# A minibinder on the sheet of a DUF4440 domain-containing protein

The target, a DUF4440 domain-containing protein from Pseudomonadota: MKVTDPKNLNKHFNELFRADDLDGMMALYESSAVLCLASGHVLNGSEQIREQMKTLLALRGELTSEHLSCVQRDDLAMLHAKWQFKGSDSAGNAIDIGGYSSKLAKKGEDGAWRYVMDLPVAFRP

The 86-residue starting binder: MSEKVKELVKLIPEVAQLYKDLKEYIEKKDNGESTDDMDPKVIIDVPPLTKEEQDEKKYTAELNLAKLHRLLYEQMEKDEEEEAKQ

Predicted starting complex, target first:
Amino acid sequence: MKVTDPKNLNKHFNELFRADDLDGMMALYESSAVLCLASGHVLNGSEQIREQMKTLLALRGELTSEHLSCVQRDDLAMLHAKWQFKGSDSAGNAIDIGGYSSKLAKKGEDGAWRYVMDLPVAFRP
Amino acid sequence: MSEKVKELVKLIPEVAQLYKDLKEYIEKKDNGESTDDMDPKVIIDVPPLTKEEQDEKKYTAELNLAKLHRLLYEQMEKDEEEEAKQ
């Protein structure tokens, strides 16, 4: 899927997540992308990000997001959303967590927008 | 590895500009002003917000930018220290 409007990146990501499509999800990231976790840890590059996404998919949960803003200037866009994840751990305990996301995306030479960085966030961006 | 982080550090001024654009947009909407004289290169899509939500979003933009700046520069320093040991 080639995303031509940066506002649609999170929607496509969530559709691919629901479809258990790890390769599709990773195709929405630049290979040199960086994911800044809420803990302060930095995942650097597609290999580390892929391992994180694989772990999240293994929970077999439902991921949704609510659009809060998209600000675009030239080939760079910043996306803010409120997300929710509902699922169960391996012991059957309910997982019901939510938060906010801030993501930086860039338009490549092929005209497709891809995530470049998951930015650290305060509470409501 | 440090080269990738250095490249992302170069984006901090651009991210700062995007936060500034968002803040300007929200302030104009909050004041009932037109956004037509904002830089035409800027495209903003923000759902209608309550006054409380507007104030919160302006405040948290500054916190998010400061957090990004600190995190990326700290990572860059760690990478440089590791390179110096090699």

The site lay mostly across the target's β-strands. The binder's first helix covered target Val71, Leu76 and Met78, its short strand paired with target Cys70 and Gln72, and its second helix lay near target Met117 and Leu119. All complexes were modelled, so the structures and binding outcomes are predictions rather than measurements. Each round altered the template, meaning the best design so far, and was compared with it.

## The two helices

Round 1 changed Glu7 to Gln, Asp30 to Asn, Asn64 to Leu and Lys67 to Tyr, and the predicted interaction gained greatly in strength. Binder residues 7 and 30 had no steady target contact before or after. On the second helix, Asn64 had hydrogen-bonded to the backbone of target Ala122, whereas leucine lay against target Met78, Ser102, Leu104, Met117 and Leu119. Lys67 had touched target Pro120, while tyrosine met target Cys36, Met117 and Leu119. The pose shifted, and binder Lys4 and Leu8 lost their contacts. Covering nonpolar surface probably helped, though no replacement can be credited alone. All four entered the template.

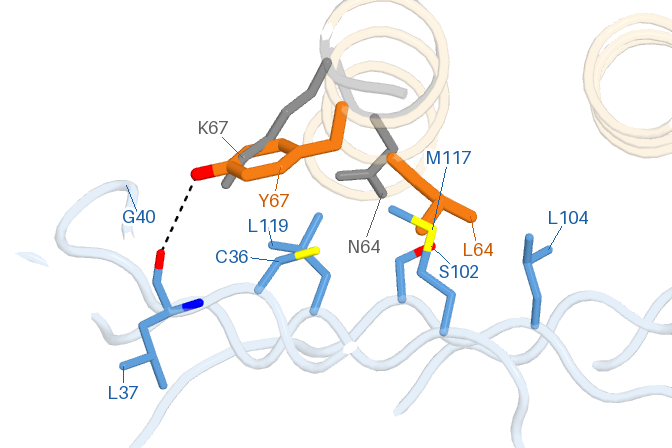
Asn64 to Leu and Lys67 to Tyr near target Cys36, Leu104, Met117 and Leu119, with the old binder laid onto the new pose (old side chains gray, new ones orange, target residues blue). These views use one predicted model apiece and draw its polar contacts as dashes; only those that persist from model to model count as bonds in the text.

In round 2, the Leu63 to Met variant, the modelled interaction was weakened. Leucine had rested on target Leu119, which methionine only grazed, and binder Leu71 lost target Val42. The branched side chain seemingly fitted better, and it stayed.

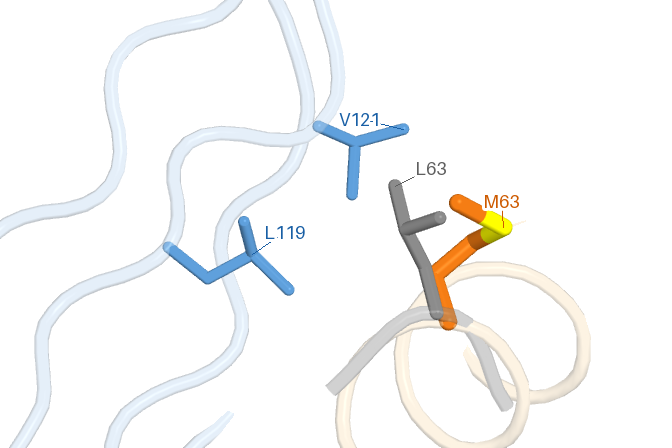
Leu63 to Met beside target Leu119 and Val121.

Round 3, Leu18 to Pro, severely impaired predicted binding, and the variant could not be placed reliably. From the first helix, leucine had contacted target Val71, Gln72, Arg73, Leu76, Ala77 and Met78. Proline probably sacrificed that packing and disturbed the helix too.

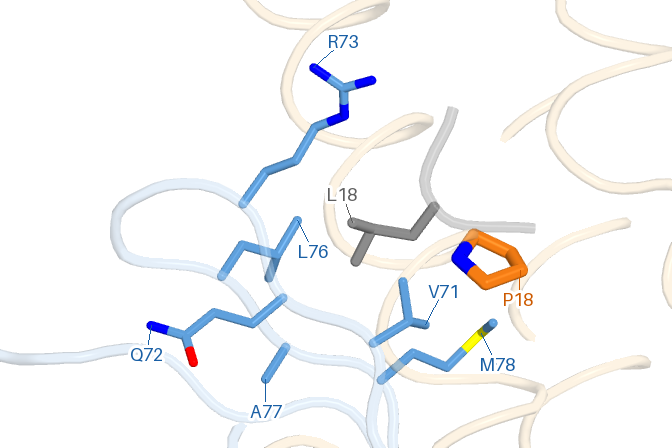
Leu18 to Pro, laid onto the earlier pose, near target Val71, Arg73, Leu76 and Met78.

The predicted outcome of round 4, Ala61 to Ser, was a gain. Alanine on the second helix had simply touched target His80, whereas serine hydrogen-bonded to it. A hydroxyl apparently satisfied this polar spot with little added bulk, and Ser61 joined the template.

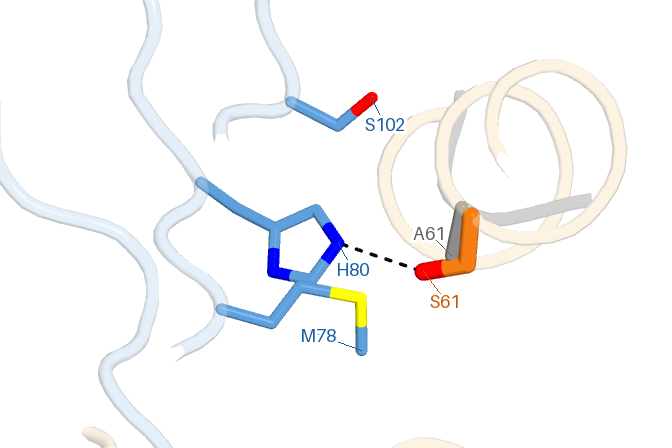
Ala61 to Ser beside target Met78, His80 and Ser102.

## Around target Arg73 and the middle of the sheet

Round 5 combined Leu18 to Trp, Asp21 to Ser, Asp39 to Trp and Asp45 to Tyr, and the modelled interaction lost much of its strength, with no dependable placement. Binder Asp21 and Asp39 had both formed salt bridges with target Arg73. Removing those charges or crowding the Leu18 site could have been responsible, as could the change in the binder's strand.

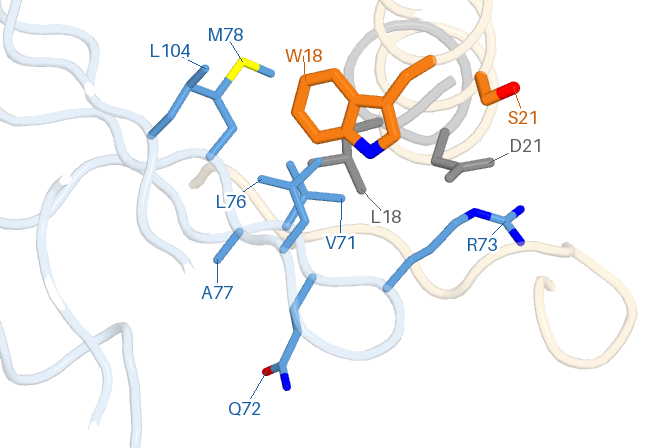
Leu18 to Trp and Asp21 to Ser, laid onto the earlier pose, near target Val71, Arg73, Leu76 and Met78.

With Gln17 to Tyr, Leu22 to Lys, Val42 to Trp and Thr60 to Arg in round 6, the predicted interaction was greatly weakened and the pose uncertain. Binder Gln17 and Val42 had flanked target Arg73, Leu22 had brushed the sheet, and Thr60 had sat against target Tyr100 and Val121. Each replacement was longer or bulkier, so crowding was plausible, but no single cause emerged.

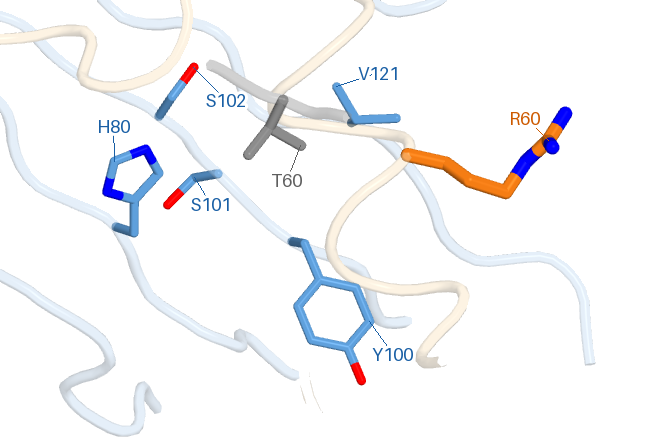
Thr60 to Arg, laid onto the earlier pose, near target His80, Tyr100, Ser102 and Val121.

Round 7, Leu64 to Lys, badly impaired modelled binding. Leucine had nestled against target Ser102, Lys103, Leu104 and Met117, while lysine made only glancing contact with target His80 and Ser102. The pose shifted, and binder Leu49 and Glu53 left target Leu68. The largely nonpolar patch probably could not accommodate a charge.

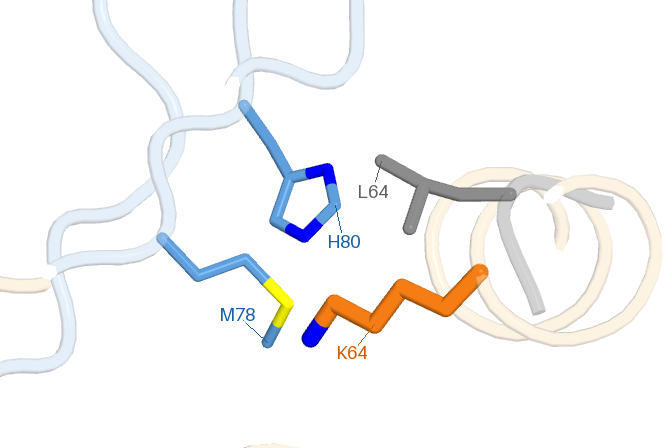
Leu64 to Lys near target Met78 and His80, with the old binder laid onto the new pose.

For round 8, with Val15 to Phe, Asp45 to Asn, Pro47 to Leu and Leu71 to Glu, the computed outcome was a heavy loss, without a trustworthy pose. Binder Val15 had touched target Leu104, Asp45 and Pro47 had lain along the strand around target His67, and Leu71 had covered target Val42. Extra bulk, a looser loop or a charge on nonpolar surface might each have contributed.

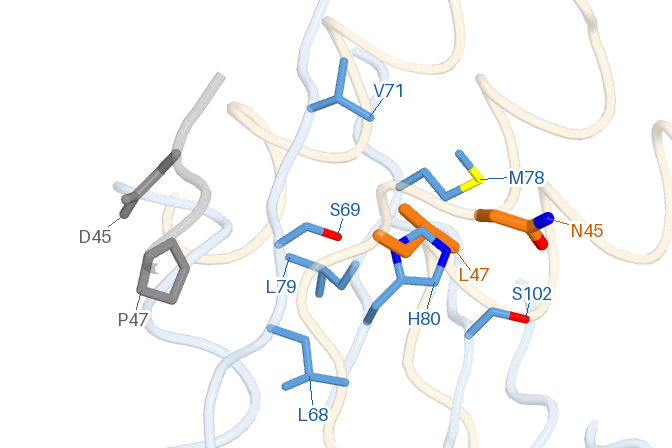
Asp45 to Asn and Pro47 to Leu, laid onto the earlier pose, with target Leu68, Ser69, Val71 and His80.

In round 9, Leu64 to Phe, the predicted interaction lost a great deal of strength. The ring still reached target Ser102, Leu104 and Met117, and exchanged target Lys103 for Leu119. Elsewhere some contacts formed, but binder Leu68 lost target Leu104 and binder Glu52 lost its hydrogen bond to target Tyr100. Taken with the lysine result, this suggested that position 64 needed the right shape as well as hydrophobicity.

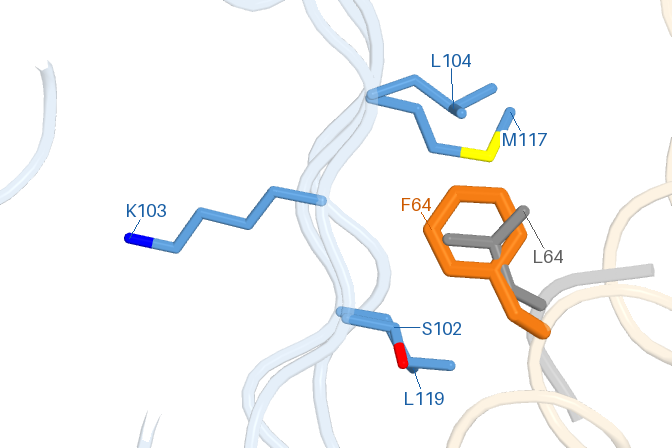
Leu64 to Phe among target Ser102, Leu104, Met117 and Leu119.

In round 10, which made Leu11 to Phe, Gln17 to Val, Asp45 to Thr and Tyr67 to Met, the modelled interaction was sharply weakened and no pose was convincing. Binder Tyr67 had spanned target Cys36, Val42, Met117 and Leu119. Losing that ring may have mattered, but the other replacements altered positions facing target Leu76, Arg73 and Cys70 at the same time.

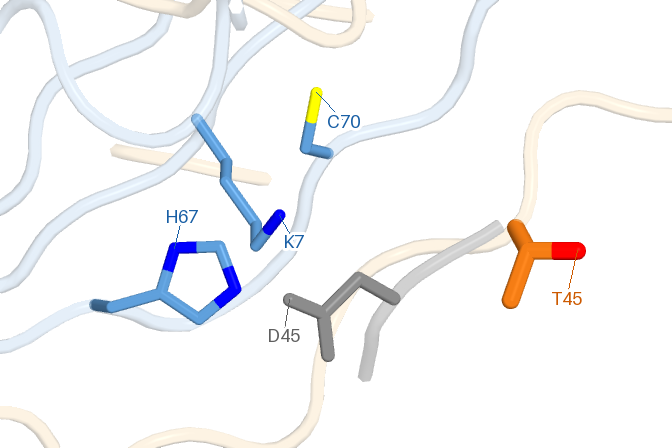
Asp45 to Thr, laid onto the earlier pose, near target Lys7, His67 and Cys70.

Round 11, Thr60 to Gln, strongly impaired predicted binding. Glutamine kept the contact with target Tyr100 and the hydrogen bond to target Ser102, which involved backbone, but lost target Val121. Binder Glu52 also lost its bond to target Tyr100. Threonine's compact branch probably suited this spot better than a long polar arm.

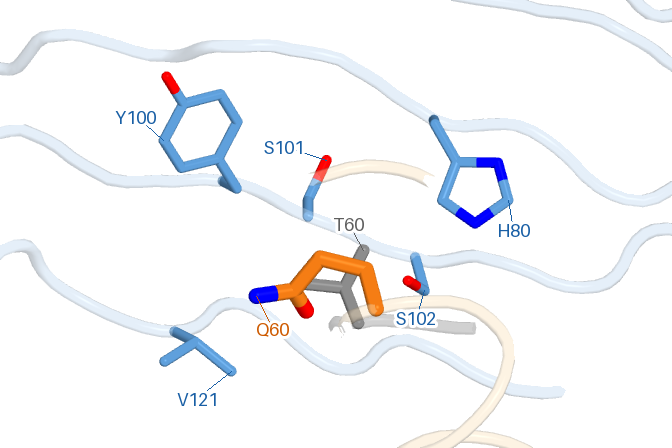
Thr60 to Gln beside target Tyr100, Ser102 and Val121.

## The strand pairing and the flanks of the site

The modelled outcome of round 12, with Leu18 to Gln, Leu22 to Lys, Asp45 to Asn and Leu71 to Ala, was a large loss, and the binder's position was unresolved. Three leucines went at once, thinning the nonpolar cover around target Val71, Met78 and Val42. That was a likely cause, though their shares could not be separated.

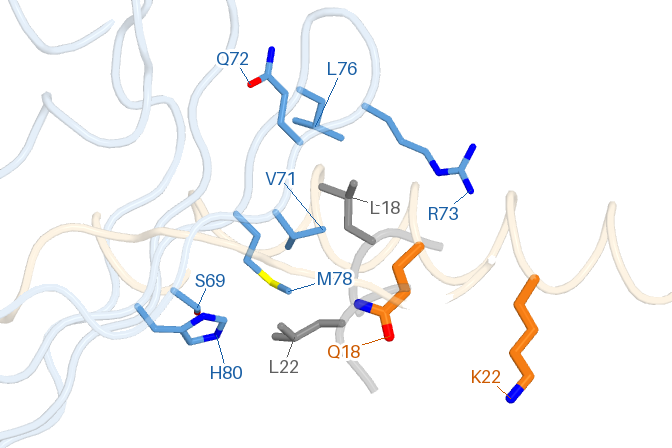
Leu18 to Gln and Leu22 to Lys, laid onto the earlier pose, near target Val71, Leu76, Met78 and His80.

Round 13 brought Leu18 to Tyr, Asp39 to Trp, Ile44 to Leu and Arg70 to Met, and the predicted interaction became far weaker, with no reliable arrangement. Binder Ile44 had touched target Val71, and binder Arg70 had hydrogen-bonded to the backbone of target Gly40, which a methionine side chain cannot do. The variant also enlarged residue 18 and removed an acidic partner of target Arg73, so the blame remained unassigned.

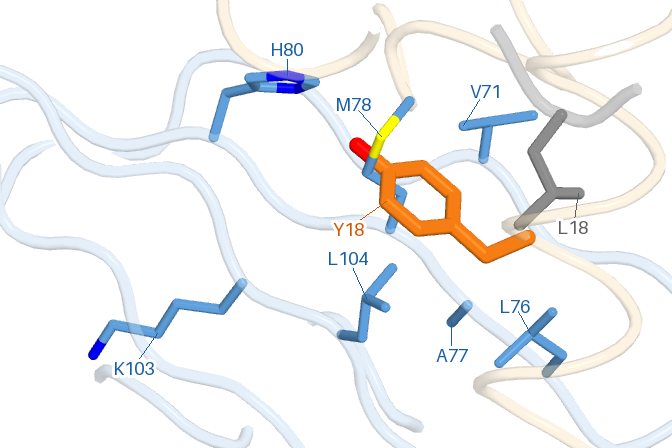
Leu18 to Tyr, laid onto the earlier pose, near target Val71, Leu76, Ala77 and Met78.

In round 14, the Asp45 to His variant, the computed interaction was essentially preserved. Histidine kept the contact with target Lys7 and the backbone-mediated hydrogen bonds to target His67 and Cys70. This strand position seemed to work mainly through its main chain, so its replacements in earlier combinations were not necessarily the harmful ones. The template kept aspartate.

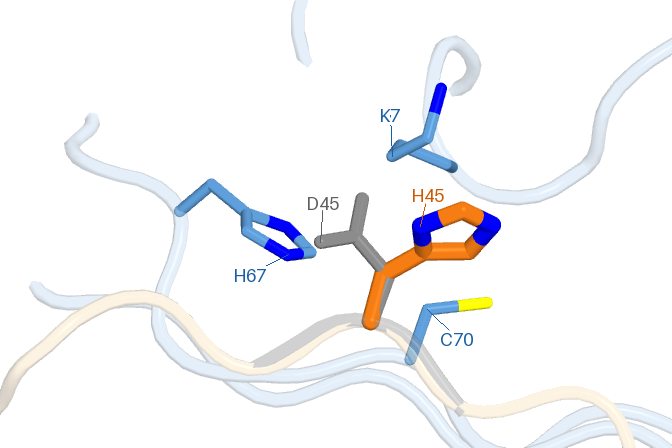
Asp45 to His beside target Lys7, His67 and Cys70.

Round 15, Leu11 to Tyr, greatly impaired modelled binding. On the first helix, tyrosine retained leucine's contact with target Leu76 and added target Lys106, while binder Leu68 lost target Leu104. The ring may have disturbed nearby packing, but the contacts did not explain so large a drop.

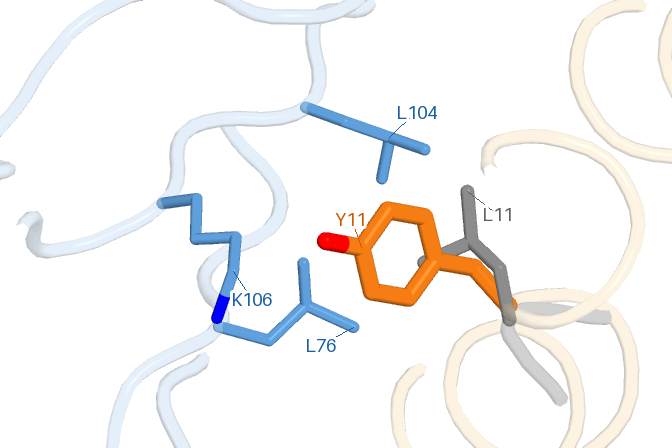
Leu11 to Tyr near target Leu76, Leu104 and Lys106.

For round 16, Lys57 to Val, the predicted outcome was a gain. Lysine on the second helix had touched target His80. Valine kept that contact and added target Leu68, and binder Ser61 now met target Met78. A short nonpolar side chain probably suited the neighbouring leucine better, and Val57 was carried forward.

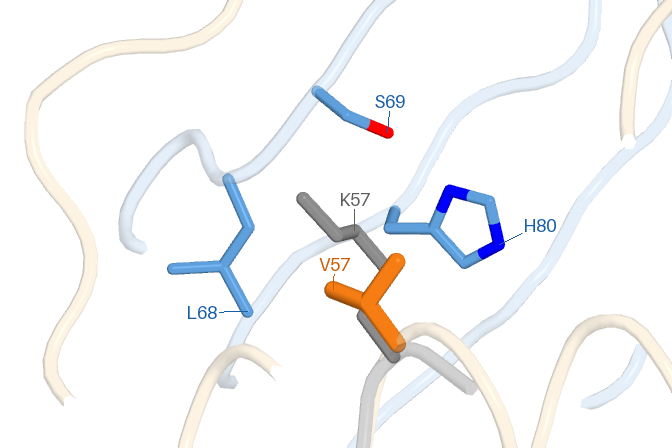
Lys57 to Val beside target Leu68, Ser69 and His80.

Round 17 combined Val42 to Pro, Thr60 to Ile, Ser61 to Ala and Leu64 to Ile, and the modelled interaction lost strength. Binder Pro42 still touched target Arg73, and both isoleucines reached additional target residues. However, Ala61 could not hydrogen-bond to target His80, and the links from binder Asp39 to target Arg73 (a salt bridge) and from binder Glu52 to target Tyr100 disappeared. Those polar losses may have outweighed the added packing, and the template stood.

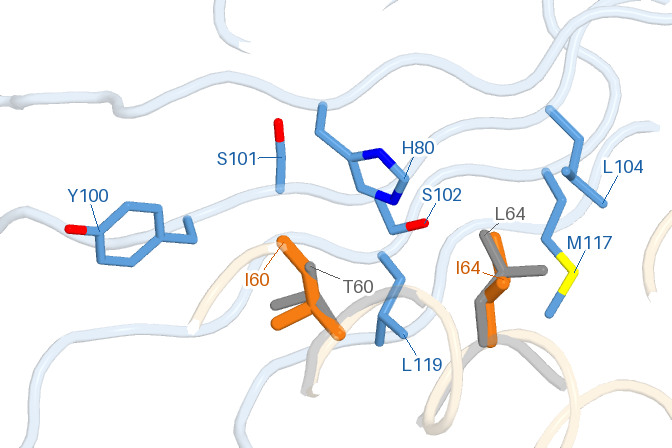
Leu64 to Ile and Thr60 to Ile among target His80, Tyr100, Leu104 and Met117.

## What the target asks of a binder

The best design came from round 16 and carried Gln7, Asn30, Val57, Ser61, Leu64 and Tyr67. It was predicted to bind far better than the start, with a confidently modelled interface.

Its sequence: MSEKVKQLVKLIPEVAQLYKDLKEYIEKKNNGESTDDMDPKVIIDVPPLTKEEQDEVKYTSELLLAYLHRLLYEQMEKDEEEEAKQ

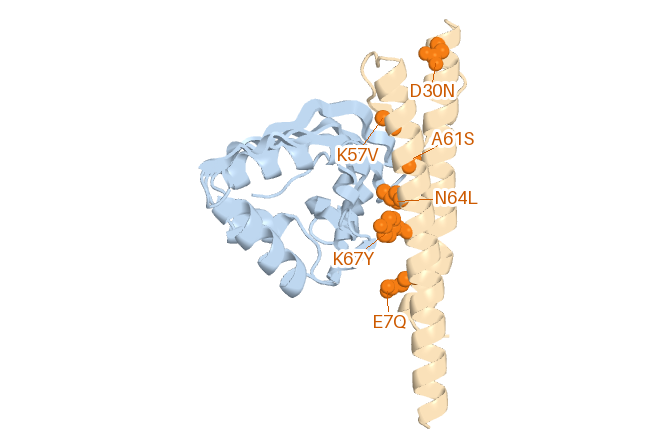
The whole final complex, with the target pale blue, the binder pale orange and side chains that differ from the start as orange spheres.

The predictions favored well-fitted nonpolar side chains across the sheet: binder Leu18 among target Val71, Leu76 and Met78, Leu64 on target Leu104 and Met117, Leu63 on target Leu119, and Val57 on target Leu68. Small hydroxyl-bearing residues suited the middle, with binder Ser61 bonding to target His80 and Thr60 beside target Tyr100 and Val121.

The best model also held binder Tyr67 over target Cys36 and Met117, and binder Asp21 and Asp39 against target Arg73, although these were never tested singly. Binder residues 43 and 45 supplied backbone pairing, with either Asp or His tolerated at 45.

On the binder, the predictions argued against proline at 18, lysine or phenylalanine at 64, glutamine at 60, tyrosine at 11 and methionine at 63. They favored a close fit over added bulk.